The starting design was a 70-residue helical minibinder that had no convincing modelled position on its target, 2-amino-4-hydroxy-6-hydroxymethyldihydropteridine pyrophosphokinase from an unclassified member of the Spirochaetota. All structures and outcomes described here were computed, and none was confirmed by experiment.

The target sequence: MAVVYIGLGSNMGDRAEYLRNAAELILSKCGASLMAESSIKETKAVDFKDQPDFLNQIIKIKTDLEPVVLLNHLKEIEIEMGRIYRFSKGPREIDIDILLYNDLVMNENTLKIPHPEILRRDFILEHLAELDPELTDPVSKKKYSEVLYHAGI

The starting binder: LSEAVLNLSPEEALEVLKEAFIEVVNSPEGYDYLSPEEGEIVYKLYEKLPPEYQEAFKEFQLEKVREKNQ

Co-folded model of the target and the binder:
């Protein structure tokens, strides 16, 4: 059983419903059990500013799936939920990312763990610290709560 | 890809979408394979599809992702 942190985002349609449905599908299709879920936070789309704001959430799950197999199931869930691949960083019905997989460090073209955006986005740090204030980045060995604190949040 | 494809029939538009998706799924860049302009055209092309063609495209995407995962 692996402990996995999954990032969920949506900036199109009924955003909260997309987050809820994604979590349900992840639990049923990935053989996963829910350990915890963060609050939902609204953020601005900083990479492409002419798109709607995101609702974001992190769920903490347990699964027996290996990282690449898990990723493949998550990609299928996105398509099943109606996501159309338009362009990089554009509007999305649902966005599902593997943030952390135990303390694994993986840097493949198709899958990077820890997710590269964790240290770049304050809301991700806030959610990870909310779920576990002692959670450490497997590369830097720093607590995400401490990284967030020094960023003046 | 160019905006000229937006004048295609639904059948032709579906084939363009399928070809674009094959390139994306087989590319190490993933959906970064498409430029912002190309991605915009893909979205417009999809939006113009009748619902039955939109559903056919969804099923095609699932089929290709499942094939790659084998």
């Amino acid at each position: 059983m692996a402990v996995v942190y999954i990032g969920l985002g949506s900036n199109m349609g009924d955003r909260a419903e997309y987050l809820r449905n994604a979590a349900e599908l992840i639990l049923s299709k990935c053989g996963a059990s829910l350990m915890a879920e963060s609050s939902i936070k609204e953020t601005k789309a900083v990479d492409f500013k002419d798109q709607p704001d995101f609702l974001n959430q992190i769920i903490k799950i347990k699964t027996d799936l290996e990282p690449v197999v898990l990723l493949n199931h998550l990609k299928e869930i996105e398509i099943e939920m109606g996501r159309i691949y338009r362009f990089s960083k554009g509007p999305r019905e649902i966005d599902i990312d593997i943030l952390l997989y135990n303390d694994l460090v993986m840097n493949e073209n198709t899958l990077k763990i820890p997710h590269p955006e964790i240290l770049r986005r304050d809301f991700i740090l806030e959610h990870l610290a909310e779920l576990d204030p002692e959670l450490t980045d497997p590369v830097s060995k720093k607590k995400y709560s401490e990284v967030l604190y020094h960023a003046g949040i | 890809l160019s905006e000229a494809v937006l004048n295609l029939s639904p059948e032709e538009a579906l084939e363009v979408l399928k070809e674009a998706f094959i390139e994306v799924v087989n590319s190490p860049e993933g959906y970064d394979y498409l430029s912002p302009e190309e991605g915009e055209i893909v979205y417009k092309l999809y939006e113009k599809l009748p619902p039955e063609y939109q559903e056919a495209f969804k099923e095609f995407q699932l089929e290709k992702v499942r094939e790659k995962n084998q």

Each trial changed the incumbent, meaning the best binder so far. The first made mutant E40A, and predicted binding was about the same. Trimming this acidic side chain from helix 3 left the binder's placement unresolved, and the starting design stayed.

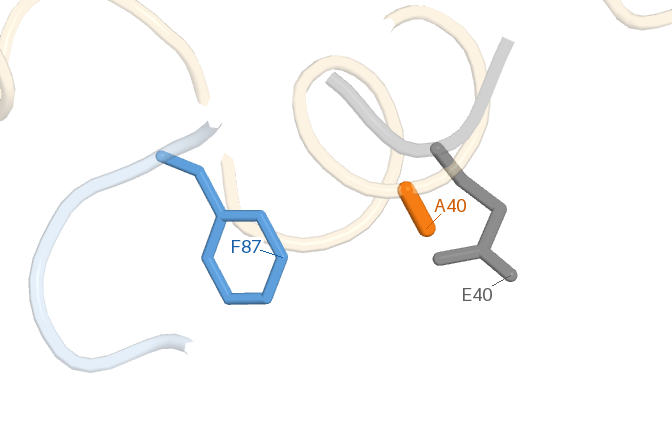
E40A near target F87, with the old side chain in gray, the new one in orange and the target in blue. Throughout, dashed lines are the polar contacts of just the one model drawn; a bond that most other predictions lack is treated as absent in the text.

P28T, compared with the incumbent, was predicted to preserve affinity. Threonine allows a loop more freedom than proline, but the binder still found no definite seat, and the change was dropped.

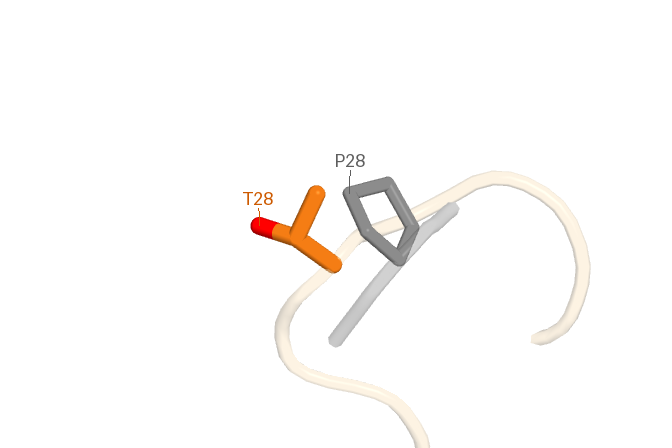
P28T, with no target residue close enough to draw.

Versus the incumbent, Y46A was expected to bind about equally well. The alanine that replaced this helix 3 tyrosine made no consistent contact with the target, and it was not kept.

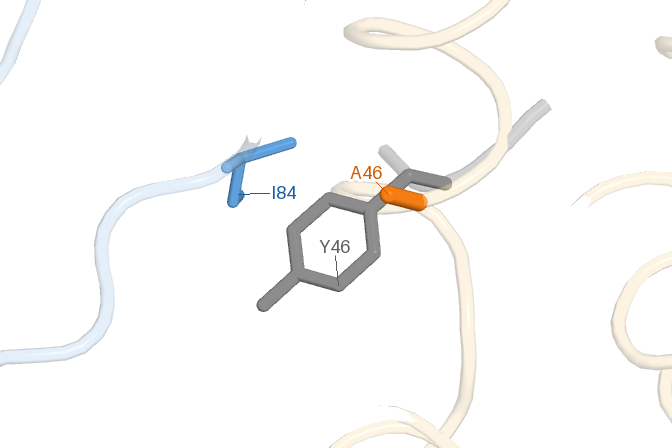
Y46A beside target I84.

In mutant S35P, predicted binding was greatly enhanced. The binder now had a discernible placement, although the new proline only grazed target F87. So light a contact hardly explains the gain. Proline restricts the backbone, and it may have set the loop before helix 3 in a shape that suited the target. This became the incumbent.

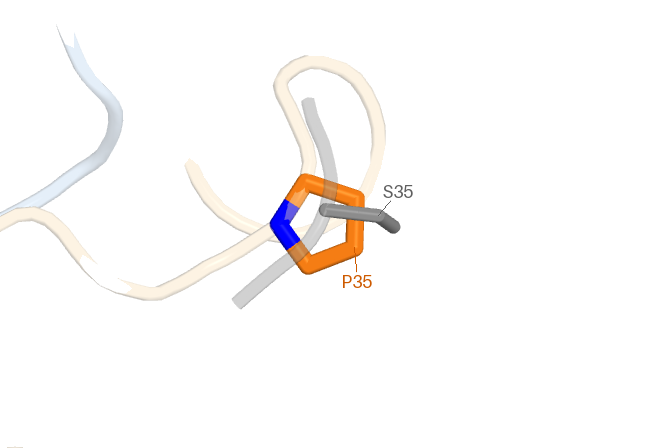
S35P, with no target residue in drawing range.

L34E, compared with that new incumbent, was predicted to reduce affinity. In the same binder loop, L34 had made a backbone-to-backbone hydrogen bond with target R86. Glutamate instead lay against target R86 and F87 and hydrogen-bonded to target S88, while binder A20 and E23 also engaged target R86. Meanwhile, binder D32 lost its links to target R83, F87 and S88. The new contacts apparently came with a less favorable arrangement overall, and leucine stayed.

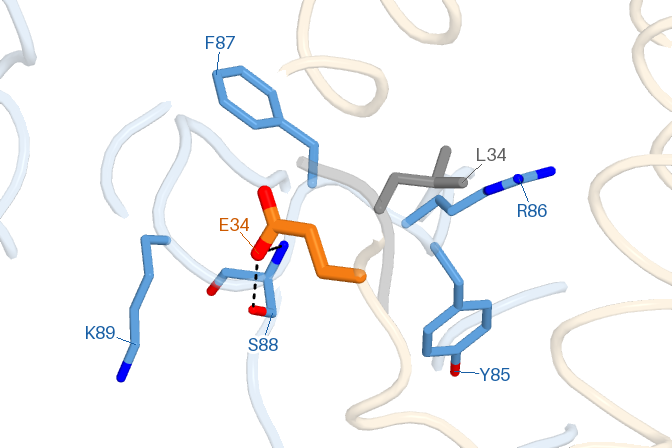
L34E with target Y85, R86, F87 and S88.

Versus the incumbent, Y46L/Q61F was predicted to bind far worse. Binder Y46 had rested on target I84, and Q61, in helix 4, on target I79. With both replaced, the binder could no longer be placed reliably. The pair was discarded, and neither change could be blamed alone.

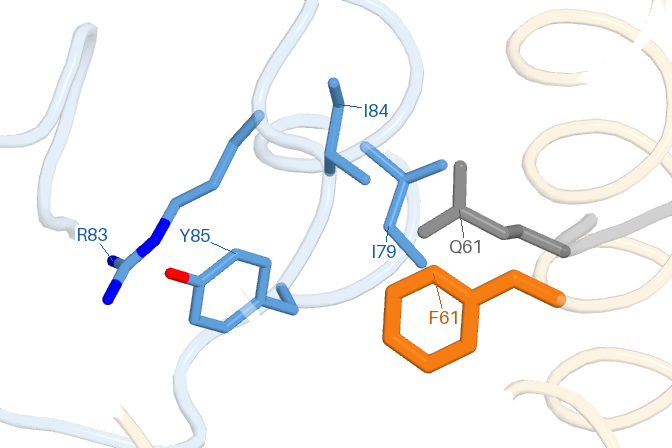
Q61F with target I79, R83, I84 and Y85.

Mutant P36Q/E47Q showed enhanced binding in the prediction. Both positions lie in helix 3. Glutamine at 36 met the same target rings as the proline had, F48 and F87, while position 47 had no lasting contact before or after. The contacts did not explain the gain or reveal which change produced it. Both were carried forward.

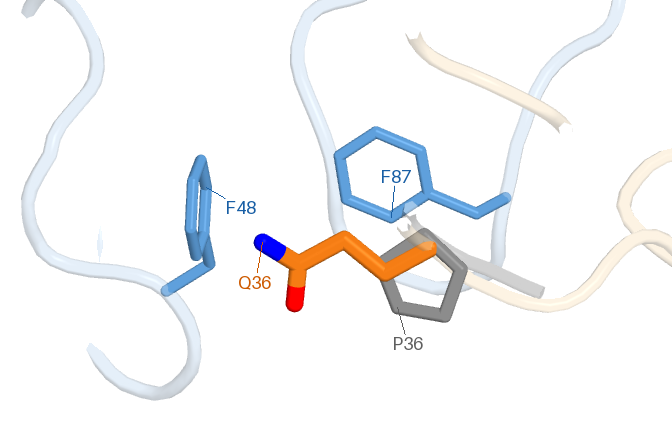
P36Q beside target F48 and F87.

L34P, compared with the updated incumbent, was predicted to reduce affinity sharply. Proline still touched target R86, but the backbone hydrogen bond was gone. Binder D32 lost contacts with target R83, R86 and F87, while binder Y33 settled against target Y85 and F87, and binder Y43 gained a hydrogen bond to target R86. Proline has no backbone NH and permits few conformations, either of which could have upset the pairing between the loops. It was rejected.

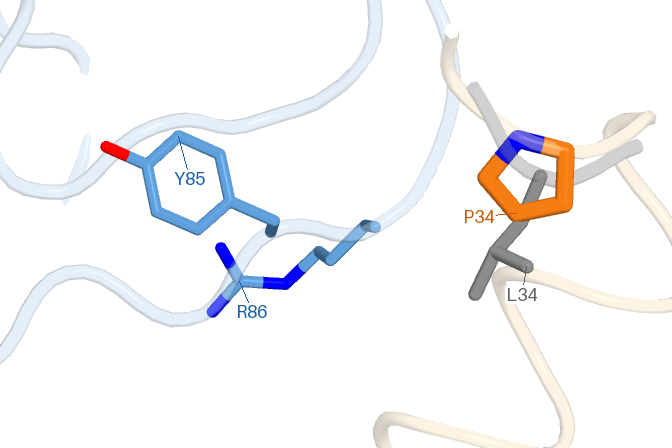
L34P with target Y85 and R86.

Versus the incumbent, D32E was computed to bind about equally well. The loop aspartate had formed a salt bridge with target R83, hydrogen-bonded to the backbone of target R86 and S88, and leaned on target F87. Glutamate, one carbon longer, held none of these steadily. The contacts did not explain the tie, which cautions against treating those of D32 as essential. Aspartate was retained.

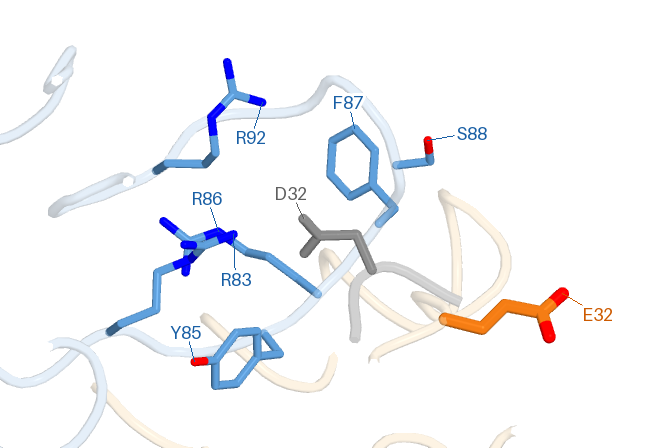
D32E with target residues including R83, R86, F87 and S88.

In mutant Y43M, predicted binding was greatly diminished. From helix 3, the tyrosine had spanned target M12, I84 and R86, whereas methionine kept only the arginine. Binder D32 also lost contacts with target R86 and F87. A broad, rigid ring probably covered this patch better than a slim, flexible chain could, and tyrosine stayed.

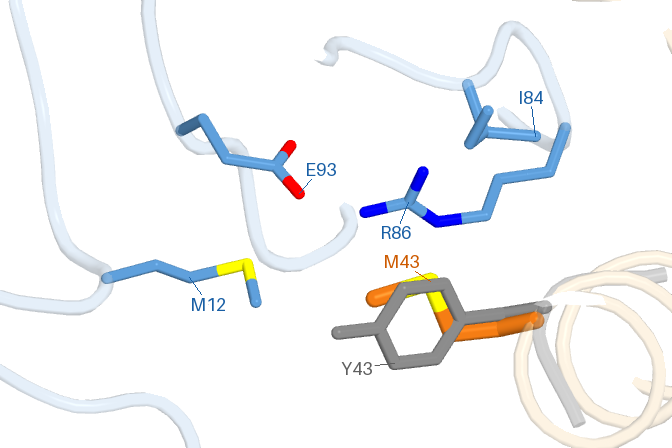
Y43M among target M12, I84, R86 and E93.

Y46H, compared with the incumbent, was predicted to enhance affinity. Histidine rested on target I84 just as tyrosine had, so no new partner accounted for the improvement. A smaller, more polar ring may have fitted this spot better. The earlier tie with alanine said little about that fit, since it came from a parent with no settled placement. H46 joined the incumbent.

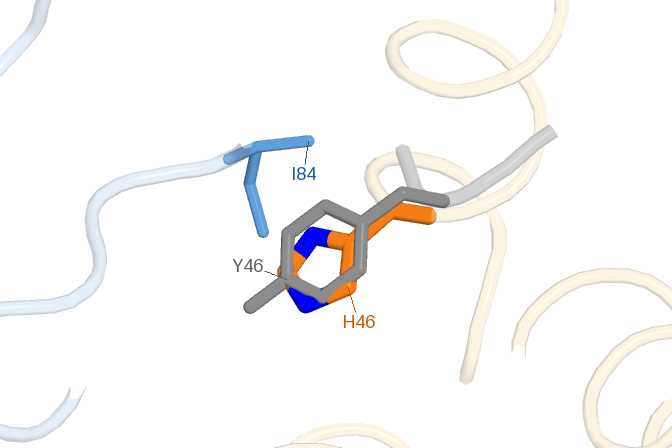
Y46H beside target I84.

Versus this incumbent, Q61L was expected to bind far worse. Leucine kept the contact with target I79, but binder D32 came away from target F87, and binder Y43 from target I84. Although leucine looks a natural partner for isoleucine, glutamine's longer reach or polar tip may have helped position the wider interface. The change was dropped.

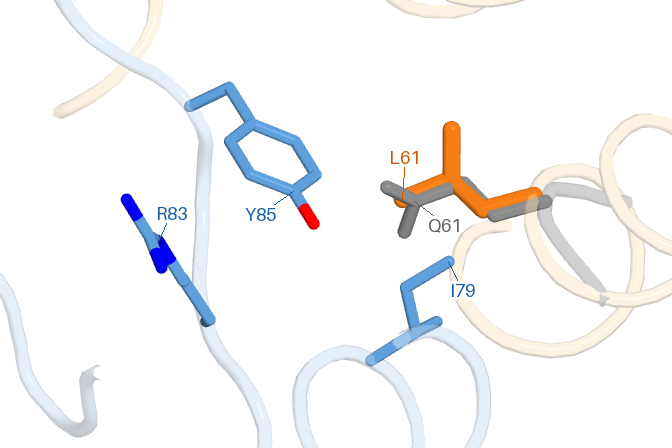
Q61L with target I79, R83 and Y85.

Mutant S9P/V25I left predicted binding about the same. Neither the loop position 9 nor position 25 in helix 2 engaged the target consistently, before or after, which fits the lack of effect. The incumbent stood.

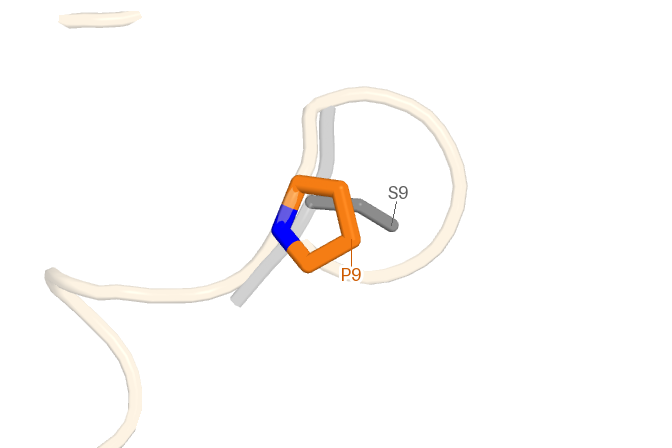
S9P, with no target residue near enough to show.

L34P, tried again and compared with the incumbent now carrying H46, was predicted to reduce affinity severely. The backbone bond to target R86 disappeared, and this time proline had no stable contact at all. Binder Y33 again moved onto target Y85 and F87, while binder D32 let go of target R83 and F87. The repeat strengthened the inference that backbone pairing mattered here, and leucine remained.

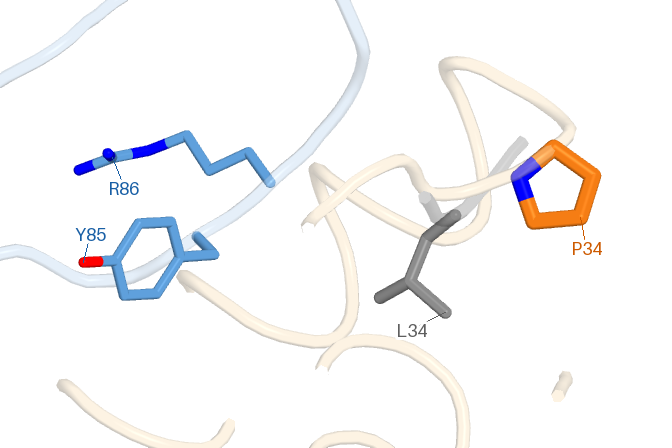
L34P near target Y85 and R86.

Versus the incumbent, L62E was modelled as binding far worse. This helix 4 leucine had nestled against E76, I79 and E80 on a target helix, and with glutamate the binder lost its defined placement. The change probably both weakened nonpolar packing and brought a negative charge up against two others. It was not kept.

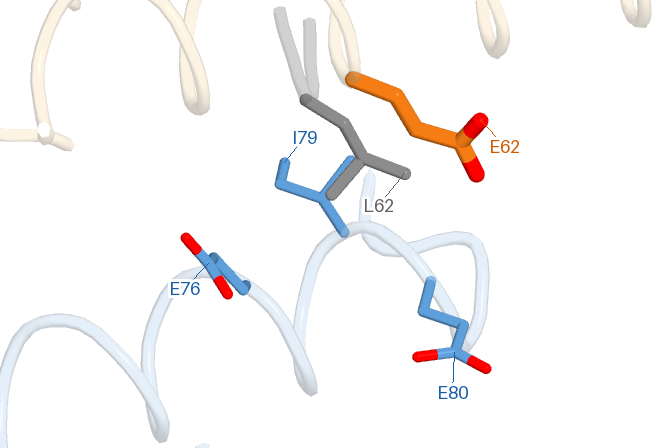
L62E with target E76, I79 and E80.

In mutant F21W/F57I, predicted binding was strongly diminished. In helix 2, tryptophan kept phenylalanine's contact with target Y85 and also reached target I79. In helix 4, isoleucine gave up a faint contact with target I84. Binder N69 gained a hydrogen bond to target E76, but binder L34 lost its backbone bond to target R86, and binder D32 and Y43 parted from target F87 and M12, respectively. The altered shapes may have shifted the binder, though their effects could not be separated. Both were discarded.

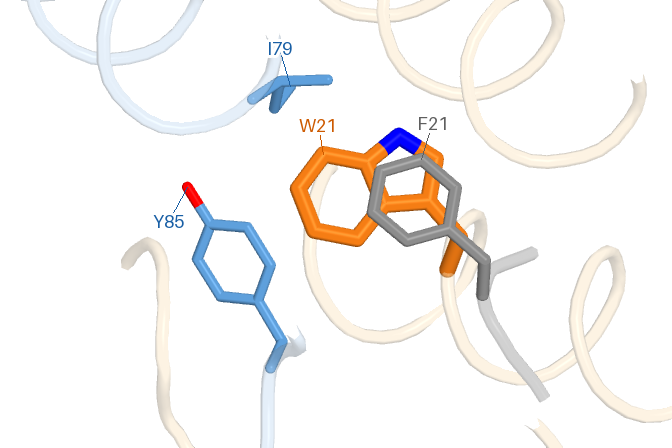
F21W beside target I79 and Y85.

Y43R, compared with the incumbent, was predicted to reduce affinity greatly. Arginine only skimmed target M12 and I84 and lost the contact with target R86. Binder Y31 and D32 also slipped off target Y85 and F87, respectively. Repulsion between the arginines could have contributed, but neutral methionine had fared badly too, so the missing tyrosine ring was the likelier common cause. Y43 stayed.

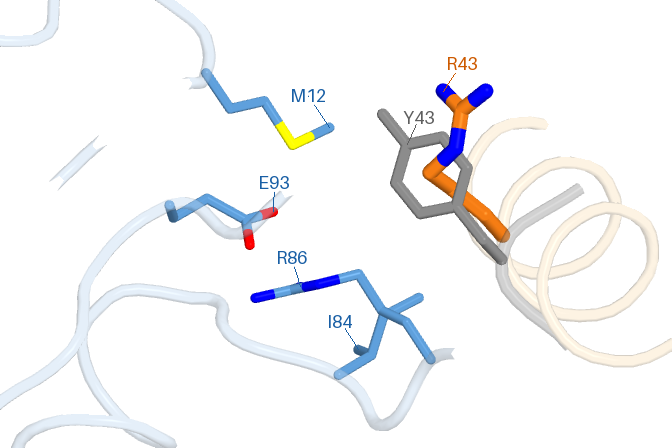
Y43R among target M12, I84, R86 and E93.

Versus the incumbent, G39R/F57Y was predicted to bind far worse. Binder G39, in helix 3, had been just within reach of target R86 and F87, and binder F57 had brushed target I84. Afterward, no reliable placement remained. A bulky positive side chain may have crowded and repelled target R86, or the added hydroxyl at 57 may have fitted poorly. The trial could not distinguish these, and neither change was kept.

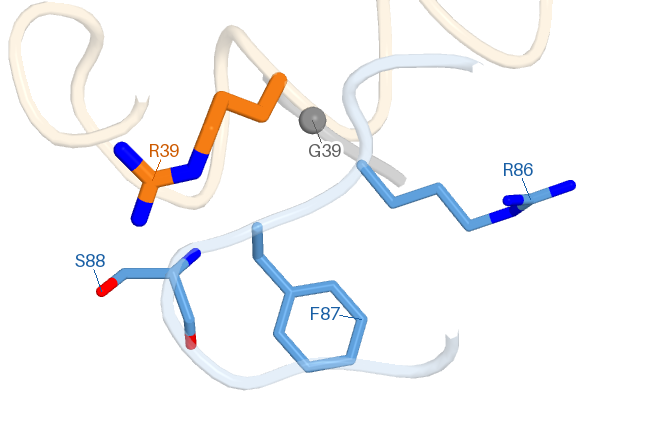
G39R with target R86, F87 and S88.

The best design overall carried S35P/P36Q/Y46H/E47Q. It had a confidently modelled interface and was predicted to bind far better than the start.

The final binder: LSEAVLNLSPEEALEVLKEAFIEVVNSPEGYDYLPQEEGEIVYKLHQKLPPEYQEAFKEFQLEKVREKNQ

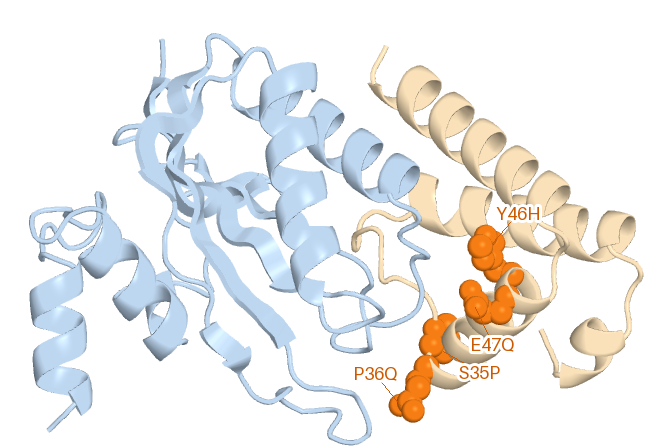
The final complex, with the target in pale blue, the binder in pale orange and the side chains that differ from the start as orange spheres.

The predictions favored a binder that engaged both the target loop from R83 to S88 and the helix before it. Along the loop, they favored leucine at binder position 34, its backbone paired with target R86, followed by proline at 35, the change behind the one large gain. They preferred tyrosine's broad ring at 43, across target M12, I84 and R86, and histidine at 46, against target I84. Around these, binder F21 and Y31 met target Y85, binder Q36 met target F48 and F87, and binder E40 met target F87. Binder D32 formed a salt bridge with target R83, though glutamate was tolerated there without it.

Along the target helix, the predictions favored polar glutamine at binder position 61 and nonpolar leucine at 62, gathered with binder K58 and V65 around target I79. Binder R66 paired with the acidic target residues E76 and E80, and binder N69 touched target N72, although positions 58, 65, 66 and 69 were never varied.

The changes to avoid, by these predictions, were proline or glutamate at binder position 34, a flexible chain in place of the ring at 43, leucine at 61 and negative charge at 62. Larger side chains at 21 and 39 and replacements at 57 also looked risky, but were tried only in pairs.